The target is a DUF4258 domain-containing protein from Bacillales, possibly just one domain of it.

Target sequence: MVKNPGVKVDWSNVSDHGMQRLEQRGVSEAEVNSWVKNGKALEQNGGSKWLYVTKQGAAVVAKDGTLVTVIPAANYDANMWSTVTRLFGSK

Starting minibinder sequence: QSEMTIDEIFDQVAKEMKKMFGIDPKEMRKHIKKFKAKNKKKIAAAIKAEKKGEFDDPDPMDFEEIYTRMYFFVLERTFSGEELKKFFAKKDD

Folding the sequences together gives this model.
């Protein structure tokens, strides 16, 4: 299993639609960067994307830095909360 | 990604779950069926948006978000908390 690759968001490549989505969900660039920095990471789609998850939100970032998905904790469903609780709250 | 059908998204998740986590395809088909049933309206809305090029409306799911939410759905049902911790890497390793 490949360890966390240190993939970061390339904010120069985020589309106008992507930036509008962040505004709609009330998420700042700094918050997303914090989730990527501090989150637990999981390889997706053969390593082309990385899922970063925290108690505050989750982001999917492609290996080229493209921000693919942003889900703040306010938008988590029950499955995401269950997963987060197990990752961060179990001993 | 917007060029994939929803069924192609489900197939890709199933392939990834087998490759990355060893989940039996028969079990994946059961998970996909349950996910579809629980999210029928949201999936239908996402297909409509993708197919018609409609953007919406304040906050629809797109296919990438469906992919990610299904990922959590399957992992949560398949693995214990201890097993999940083994799959997730720390950022600063």
């Amino acid at each position: 299993m490949v360890k966390n690759p240190g993939v970061k968001v390339d904010w120069s490549n985020v589309s106008d639609h992507g930036m509008q989505r962040l505004e709609q969900r009330g998420v700042s660039e700094a918050e997303v960067n914090s989730w990527v920095k501090n989150g637990k990471a999981l390889e997706q789609n053969g390593g082309s994307k990385w899922l970063y998850v925290t108690k505050q939100g989750a982001a999917v970032v492609a290996k080229d830095g493209t921000l693919v998905t942003v889900i703040p904790a306010a938008n988590y469903d029950a499955n995401m909360w269950s997963t987060v609780t197990r990752l961060f709250g179990s001993k | 990604q917007s060029e994939m059908t929803i069924d192609e998204i489900f197939d890709q998740v199933a392939k990834e779950m087998k490759k990355m986590f060893g989940i039996d395809p028969k079990e994946m088909r059961k998970h996909i069926k349950k996910f579809k049933a629980k999210n029928k309206k949201k999936i239908a809305a996402a297909i409509k948006a993708e197919k018609k090029g409609e953007f919406d409306d304040p906050d629809p799911m797109d296919f990438e978000e469906i992919y990610t939410r299904m990922y959590f759905f399957v992992l949560e049902r398949t693995f214990s908390g201890e097993e999940l911790k083994k799959f997730f890497a720390k950022k600063d390793d």

Every structure and outcome here is computed, and none comes from a binding measurement.

## Glu65 and Lys85

What follows from the binder edits Glu65→Trp and Lys85→Met? Glu65, in helix 3, forms a salt bridge with target Arg25 and rests against Ile71, while Lys85, in helix 4, touches target Leu87.

The variant ranks worse than the starting design. Met85 still meets Leu87, and Trp65 lies against Ile71 and Asn75, but the salt bridge is gone. Binder Asp59 also loses Arg25, which pairs with binder Asp62 instead. The missing charge is a likely cause.

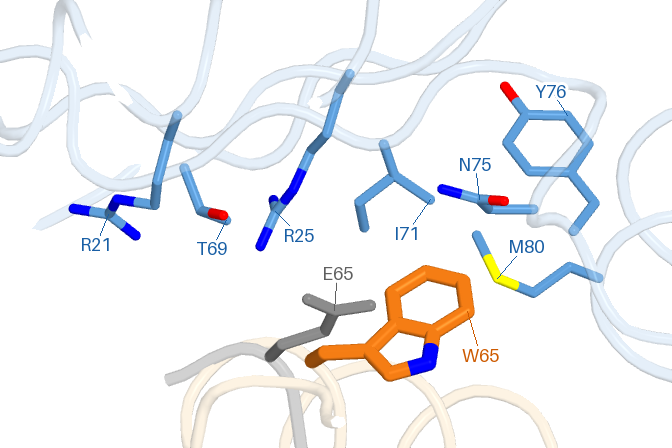
Glu65→Trp near target Arg21, Arg25, Ile71 and Asn75, with the old side chain gray, the new one orange and target residues blue. The close-ups each come from a single predicted structure, whose polar contacts are dashed; the description keeps to bonds found in a majority of the models.

## Tyr71, Phe73 and Phe79

How does the binder fare with Tyr71→His, Phe73→Leu and Phe79→Tyr? Tyr71 lies on the target strand at Leu42 and Gln44, hydrogen bonding to the Glu43 backbone. Phe73 touches target Asn79, and the Phe79 backbone bonds to target Arg86.

Predicted binding is reduced. His71 bonds to Gln44 instead, Leu73 only grazes Asn79, and Tyr79 keeps the backbone bond. Binder helix 1 also loses contacts. Looser packing may be responsible, but no edit can be singled out.

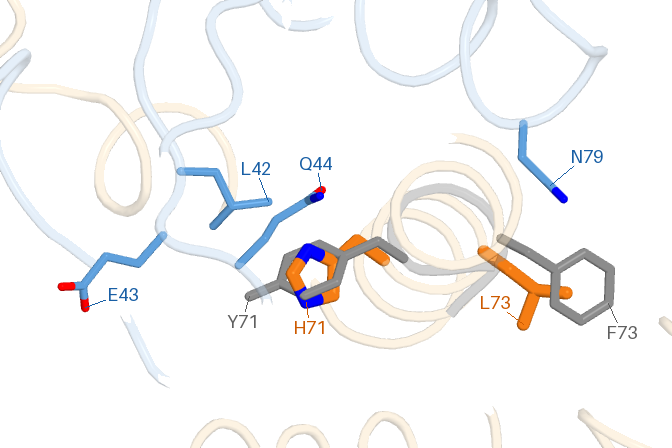
Tyr71→His and Phe73→Leu beside target Leu42, Glu43, Gln44 and Asn79.

## Glu65

What does Glu65→Tyr do alone, replacing the binder acid that meets target Arg25 and Ile71?

This edit is expected to reduce affinity. Tyr65 keeps the Ile71 contact but forms no salt bridge, and binder Asp59 again loses Arg25. Both aromatic replacements suggest that this arginine-rich patch prefers a negative charge.

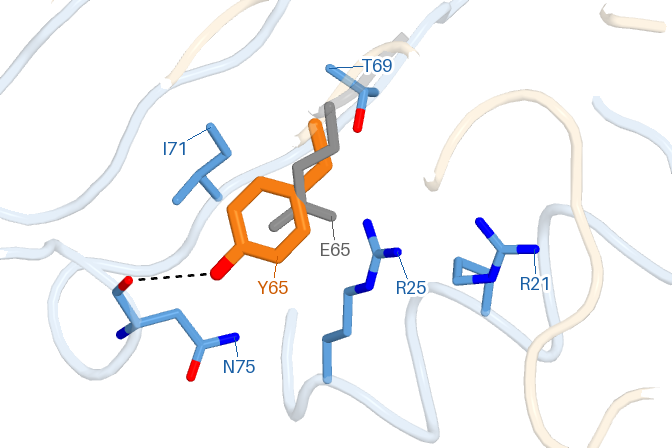
Glu65→Tyr among target Arg21, Arg25, Thr69, Ile71 and Asn75.

## Pro60 and Phe72

What comes of Pro60→Val with Phe72→Met? The backbone of binder loop residue Pro60 bonds to target Arg21. Phe72, in helix 3, sits against a largely nonpolar patch of target Leu51, Val53, Met80 and Thr83.

The variant ranks better and becomes the working design. The binder's Val60 backbone bonds to both Arg21 and Arg25, and nearby Phe55 and Asp56 reach target Gln24. Met72 gives up Val53 but adds a backbone bond to target Asn79. A freer loop, a more adaptable side chain at 72, or both could explain the gain.

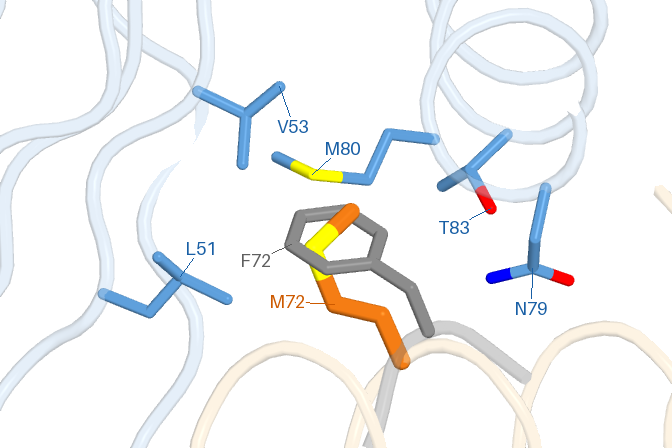
Phe72→Met against target Leu51, Val53, Asn79, Met80 and Thr83.

## Val60 and Lys86

Do the binder edits Val60→Trp and Lys86→His matter? Val60 holds target Arg21 and Arg25 through its backbone, and Lys86 just brushes target Met1.

Predicted binding is essentially unchanged, so the working design stands. Trp60 keeps both bonds, and His86 has no lasting contact. Backbone bonding probably explains why position 60 tolerates the larger side chain.

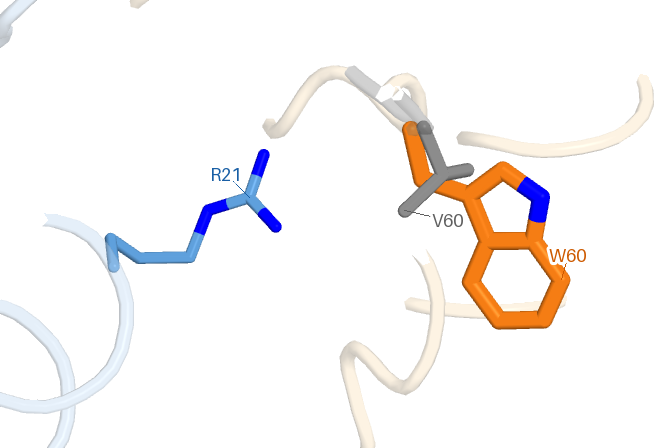
Val60→Trp next to target Arg21.

## Asp57, Glu65 and Met72

What happens with Asp57→Glu, Glu65→Tyr and Met72→His? The binder's Asp57 backbone bonds to target Arg21, Glu65 now bridges to both Arg21 and Arg25, and Met72 contacts target Leu51, Met80 and Thr83.

The variant ranks far worse. It has no reliable predicted pose, so its contacts cannot be read. Removing the acid at 65 while placing a polar ring on a nonpolar patch plausibly weakens two anchors at once.

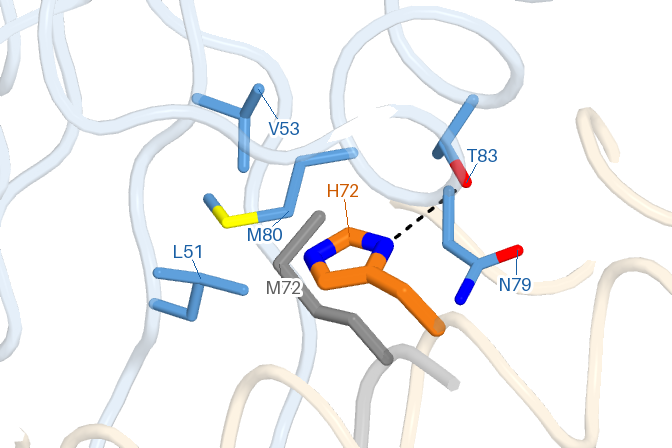
Met72→His with target Leu51, Val53, Asn79, Met80 and Thr83.

## Asp59

What is the effect of Asp59→Leu, at a binder loop residue that hydrogen bonds to target Asn75?

The variant ranks about level with the working design and is set aside. Leu59 makes no steady contact, suggesting that the lost bond contributes little.

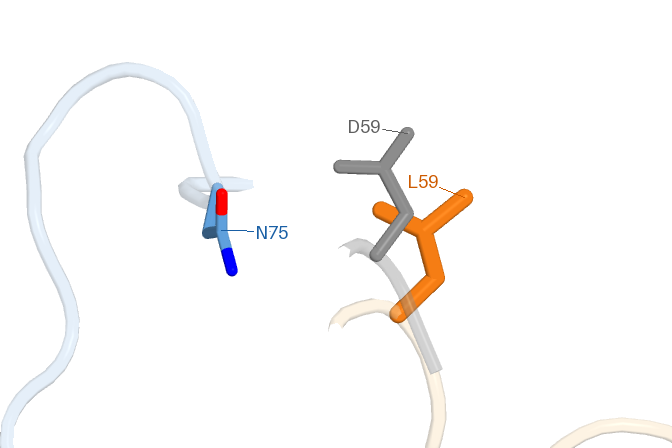
Asp59→Leu near target Asn75.

## Lys86

How does Lys86→Ile play out, where binder helix 4 lightly touches target Met1?

No real change in affinity is expected, and Lys86 stays. Like histidine before it, isoleucine finds no regular partner, so this position seems peripheral.

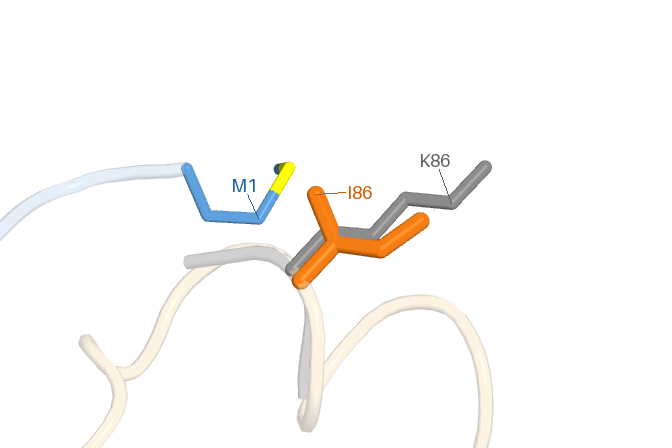
Lys86→Ile near target Met1.

## Met72, Glu76 and Ala89

What do Met72→Trp, Glu76→Leu and Ala89→Phe do together? Binder Met72 occupies the target's Leu51 patch. Glu76 hydrogen bonds to target Ser82 and forms a salt bridge with Arg86. Ala89 touches target Val2 and pairs backbones with Ala41.

Predicted binding is reduced, even though Trp72 reaches target Val53 and Ala58, and Phe89 meets Trp50. Leu76 still lies against Arg86 but loses the polar interactions. That loss may outweigh the added packing, or the large rings may fit poorly.

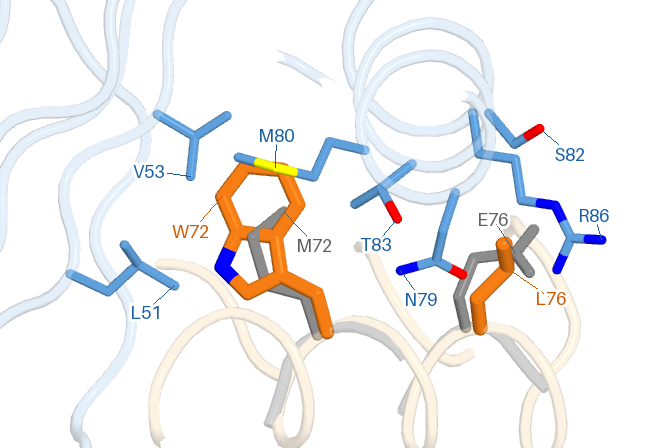
Met72→Trp and Glu76→Leu among target Leu51, Val53, Met80, Ser82, Thr83 and Arg86.

## Asp62 and Gly81

What results from Asp62→Leu and Gly81→Asp? Binder Asp62, in the loop, hydrogen bonds to target His17, while Gly81, in helix 4, scarcely reaches target Arg86.

The pair ranks worse. Asp81 gains a salt bridge with Arg86, but Leu62 has no steady contact, and binder Phe55 and Asp59 lose contacts too. Asp62 may help hold the loop against the target.

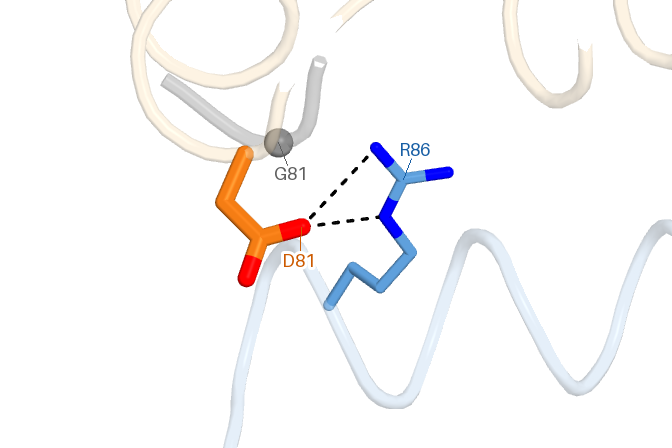
Gly81→Asp beside target Arg86.

## Thr68

What about Thr68→Ala? This residue of binder helix 3 presses on the target's strand residues Leu51 and Val60.

Predicted binding is improved, and the edit joins the working design. Ala68 touches only Leu51. Elsewhere, binder Lys19 gains a salt bridge with target Glu43 and Glu16 bonds to the Gly46 backbone, while some loop contacts lapse. Alanine favors helices and places no hydroxyl against this nonpolar surface, which may let the binder settle more comfortably.

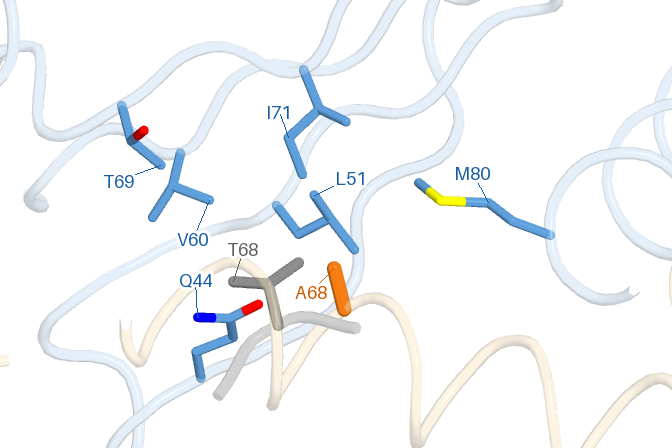
Thr68→Ala facing target Gln44, Leu51, Val60, Thr69, Ile71 and Met80.

## Glu16, Phe55 and Tyr71

How do Glu16→Asp, Phe55→Tyr and Tyr71→Glu fare? Binder Glu16 touches target Gln44 and bonds to the Asn45 and Gly46 backbones, close to the like-charged Glu43. Phe55 rests on target His17, with backbone bonds to Gln20 and Gln24. Tyr71 contacts target Leu42 and Glu43.

The trio is expected to enhance affinity, and all three edits are carried forward. Asp16 keeps the backbone bonds and remains near Glu43, Tyr55 repeats the old contacts, and Glu71 retains only Leu42. Binder Gln12, Lys19 and Glu64 gain contacts along target residues 43 to 45. The contacts offer no clear explanation or single edit to credit.

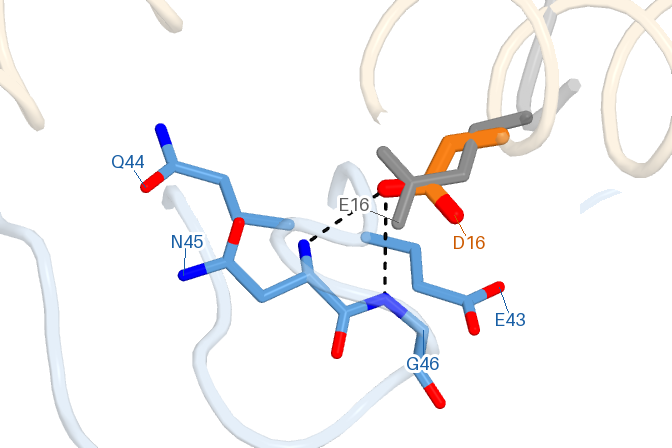
Glu16→Asp beside target Glu43, Gln44, Asn45 and Gly46.

## Leu75

What does Leu75→Gln change? This residue of binder helix 3 has just one partner, target Thr83.

Predicted binding is sharply reduced. Gln75 leaves Thr83 and only skims target Leu42, while binder Lys38 and Glu76 lose their bonds to target Asn79. Leucine probably supplies nonpolar packing that seats the helix, and may also support the binder's own fold.

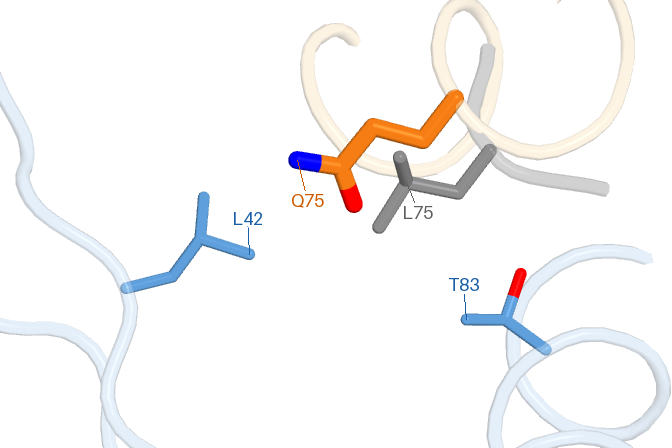
Leu75→Gln near target Leu42 and Thr83.

## Phe79 and Phe88

What follows from Phe79→Trp and Phe88→Trp? The binder's Phe79 backbone bonds to target Arg86, and Phe88 nestles among target Val2, Lys40, Leu42 and Leu87.

The variant ranks worse. Both tryptophans keep the same partners, but binder Leu84 loses Arg86, and Lys38 and Glu76 again lose Asn79. The extra bulk may displace neighboring residues.

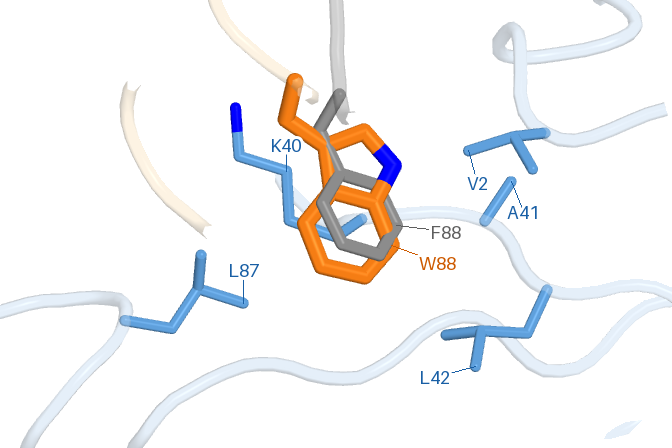
Phe88→Trp among target Val2, Lys40, Ala41, Leu42 and Leu87.

## Asp59, Ile66 and Ser80

Do Asp59→Asn, Ile66→Val and Ser80→Thr make a difference? Binder Asp59 now only grazes target Arg25 and Asn75, Ile66 has no steady target contact, and Ser80 brushes target Arg86.

Predicted binding is much the same, and the edits are not kept. Asn59 stays marginal, while Val66 and Thr80 have no lasting partners. These mild changes probably disturb little.

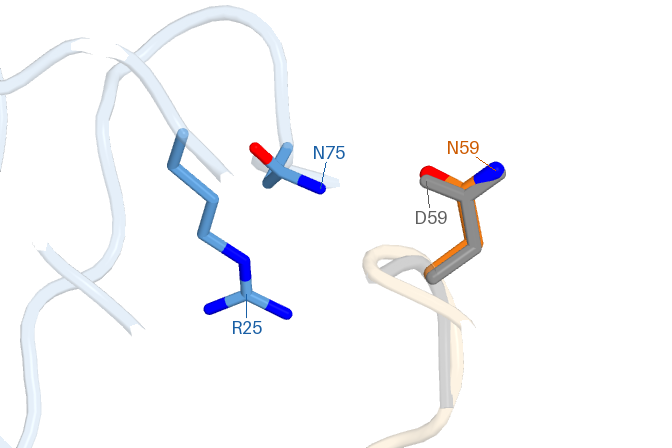
Asp59→Asn near target Arg25 and Asn75.

## Glu3 and Asp92

What comes of Glu3→Ser and Asp92→Asn, near the binder's ends, where neither residue steadily touches the target?

The variant ranks about the same, leaving the working design in place. Neither new residue engages the target, so these charges appear dispensable.

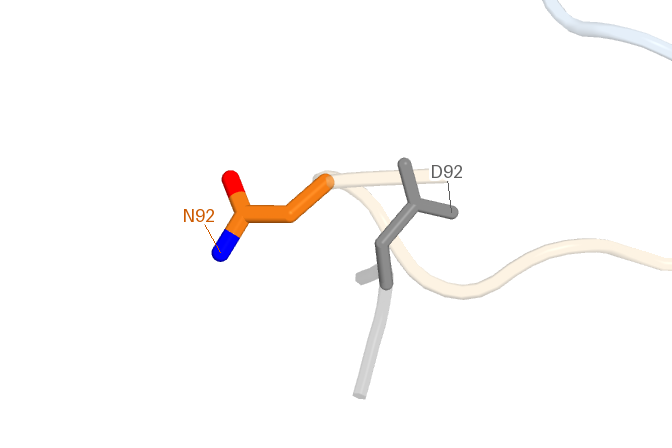
Asp92→Asn, with the old binder overlaid on the new pose and no target residue near enough to draw.

## What the predictions favor

The best design carries Glu16→Asp, Phe55→Tyr, Pro60→Val, Thr68→Ala, Tyr71→Glu and Phe72→Met. It ranks far better than the start and has a confidently predicted interface.

Its sequence: QSEMTIDEIFDQVAKDMKKMFGIDPKEMRKHIKKFKAKNKKKIAAAIKAEKKGEYDDPDVMDFEEIYARMEMFVLERTFSGEELKKFFAKKDD

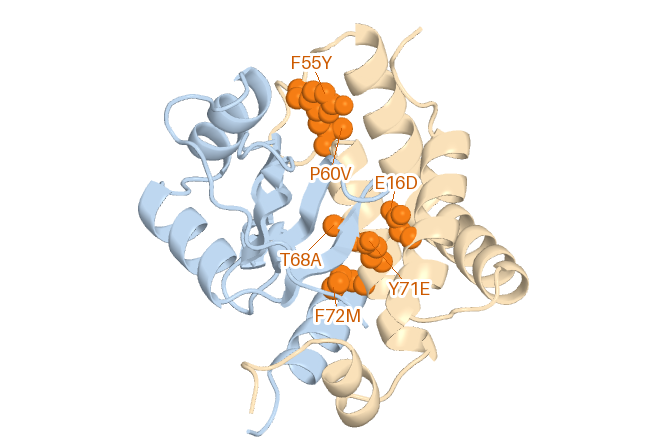
The whole final complex, with the target pale blue, the binder pale orange and side chains that differ from the start as orange spheres.

The predictions favor a binder whose helix 3 offers modest nonpolar side chains to target Leu42, Leu51, Met80 and Thr83. Single edits support a small Ala68 and a hydrophobic Leu75, while Met72 has support only from combined edits. Phe88 extends the packing to target Val2 and Leu87.

Around this center they favor acids: binder Glu65 for target Arg21 and Arg25 and, less certainly, Asp62 for His17 and Arg21 and Glu76 for Arg86. Binder positions 55 and 60 add backbone bonds, while 3, 59, 66, 80, 86 and 92 tolerate the changes tried.

The clearest things to avoid are a polar residue at binder position 75 and an aromatic in place of Glu65. Combined edits also caution against leucine at 62 or 76, histidine or tryptophan at 72, and tryptophan at 79 and 88.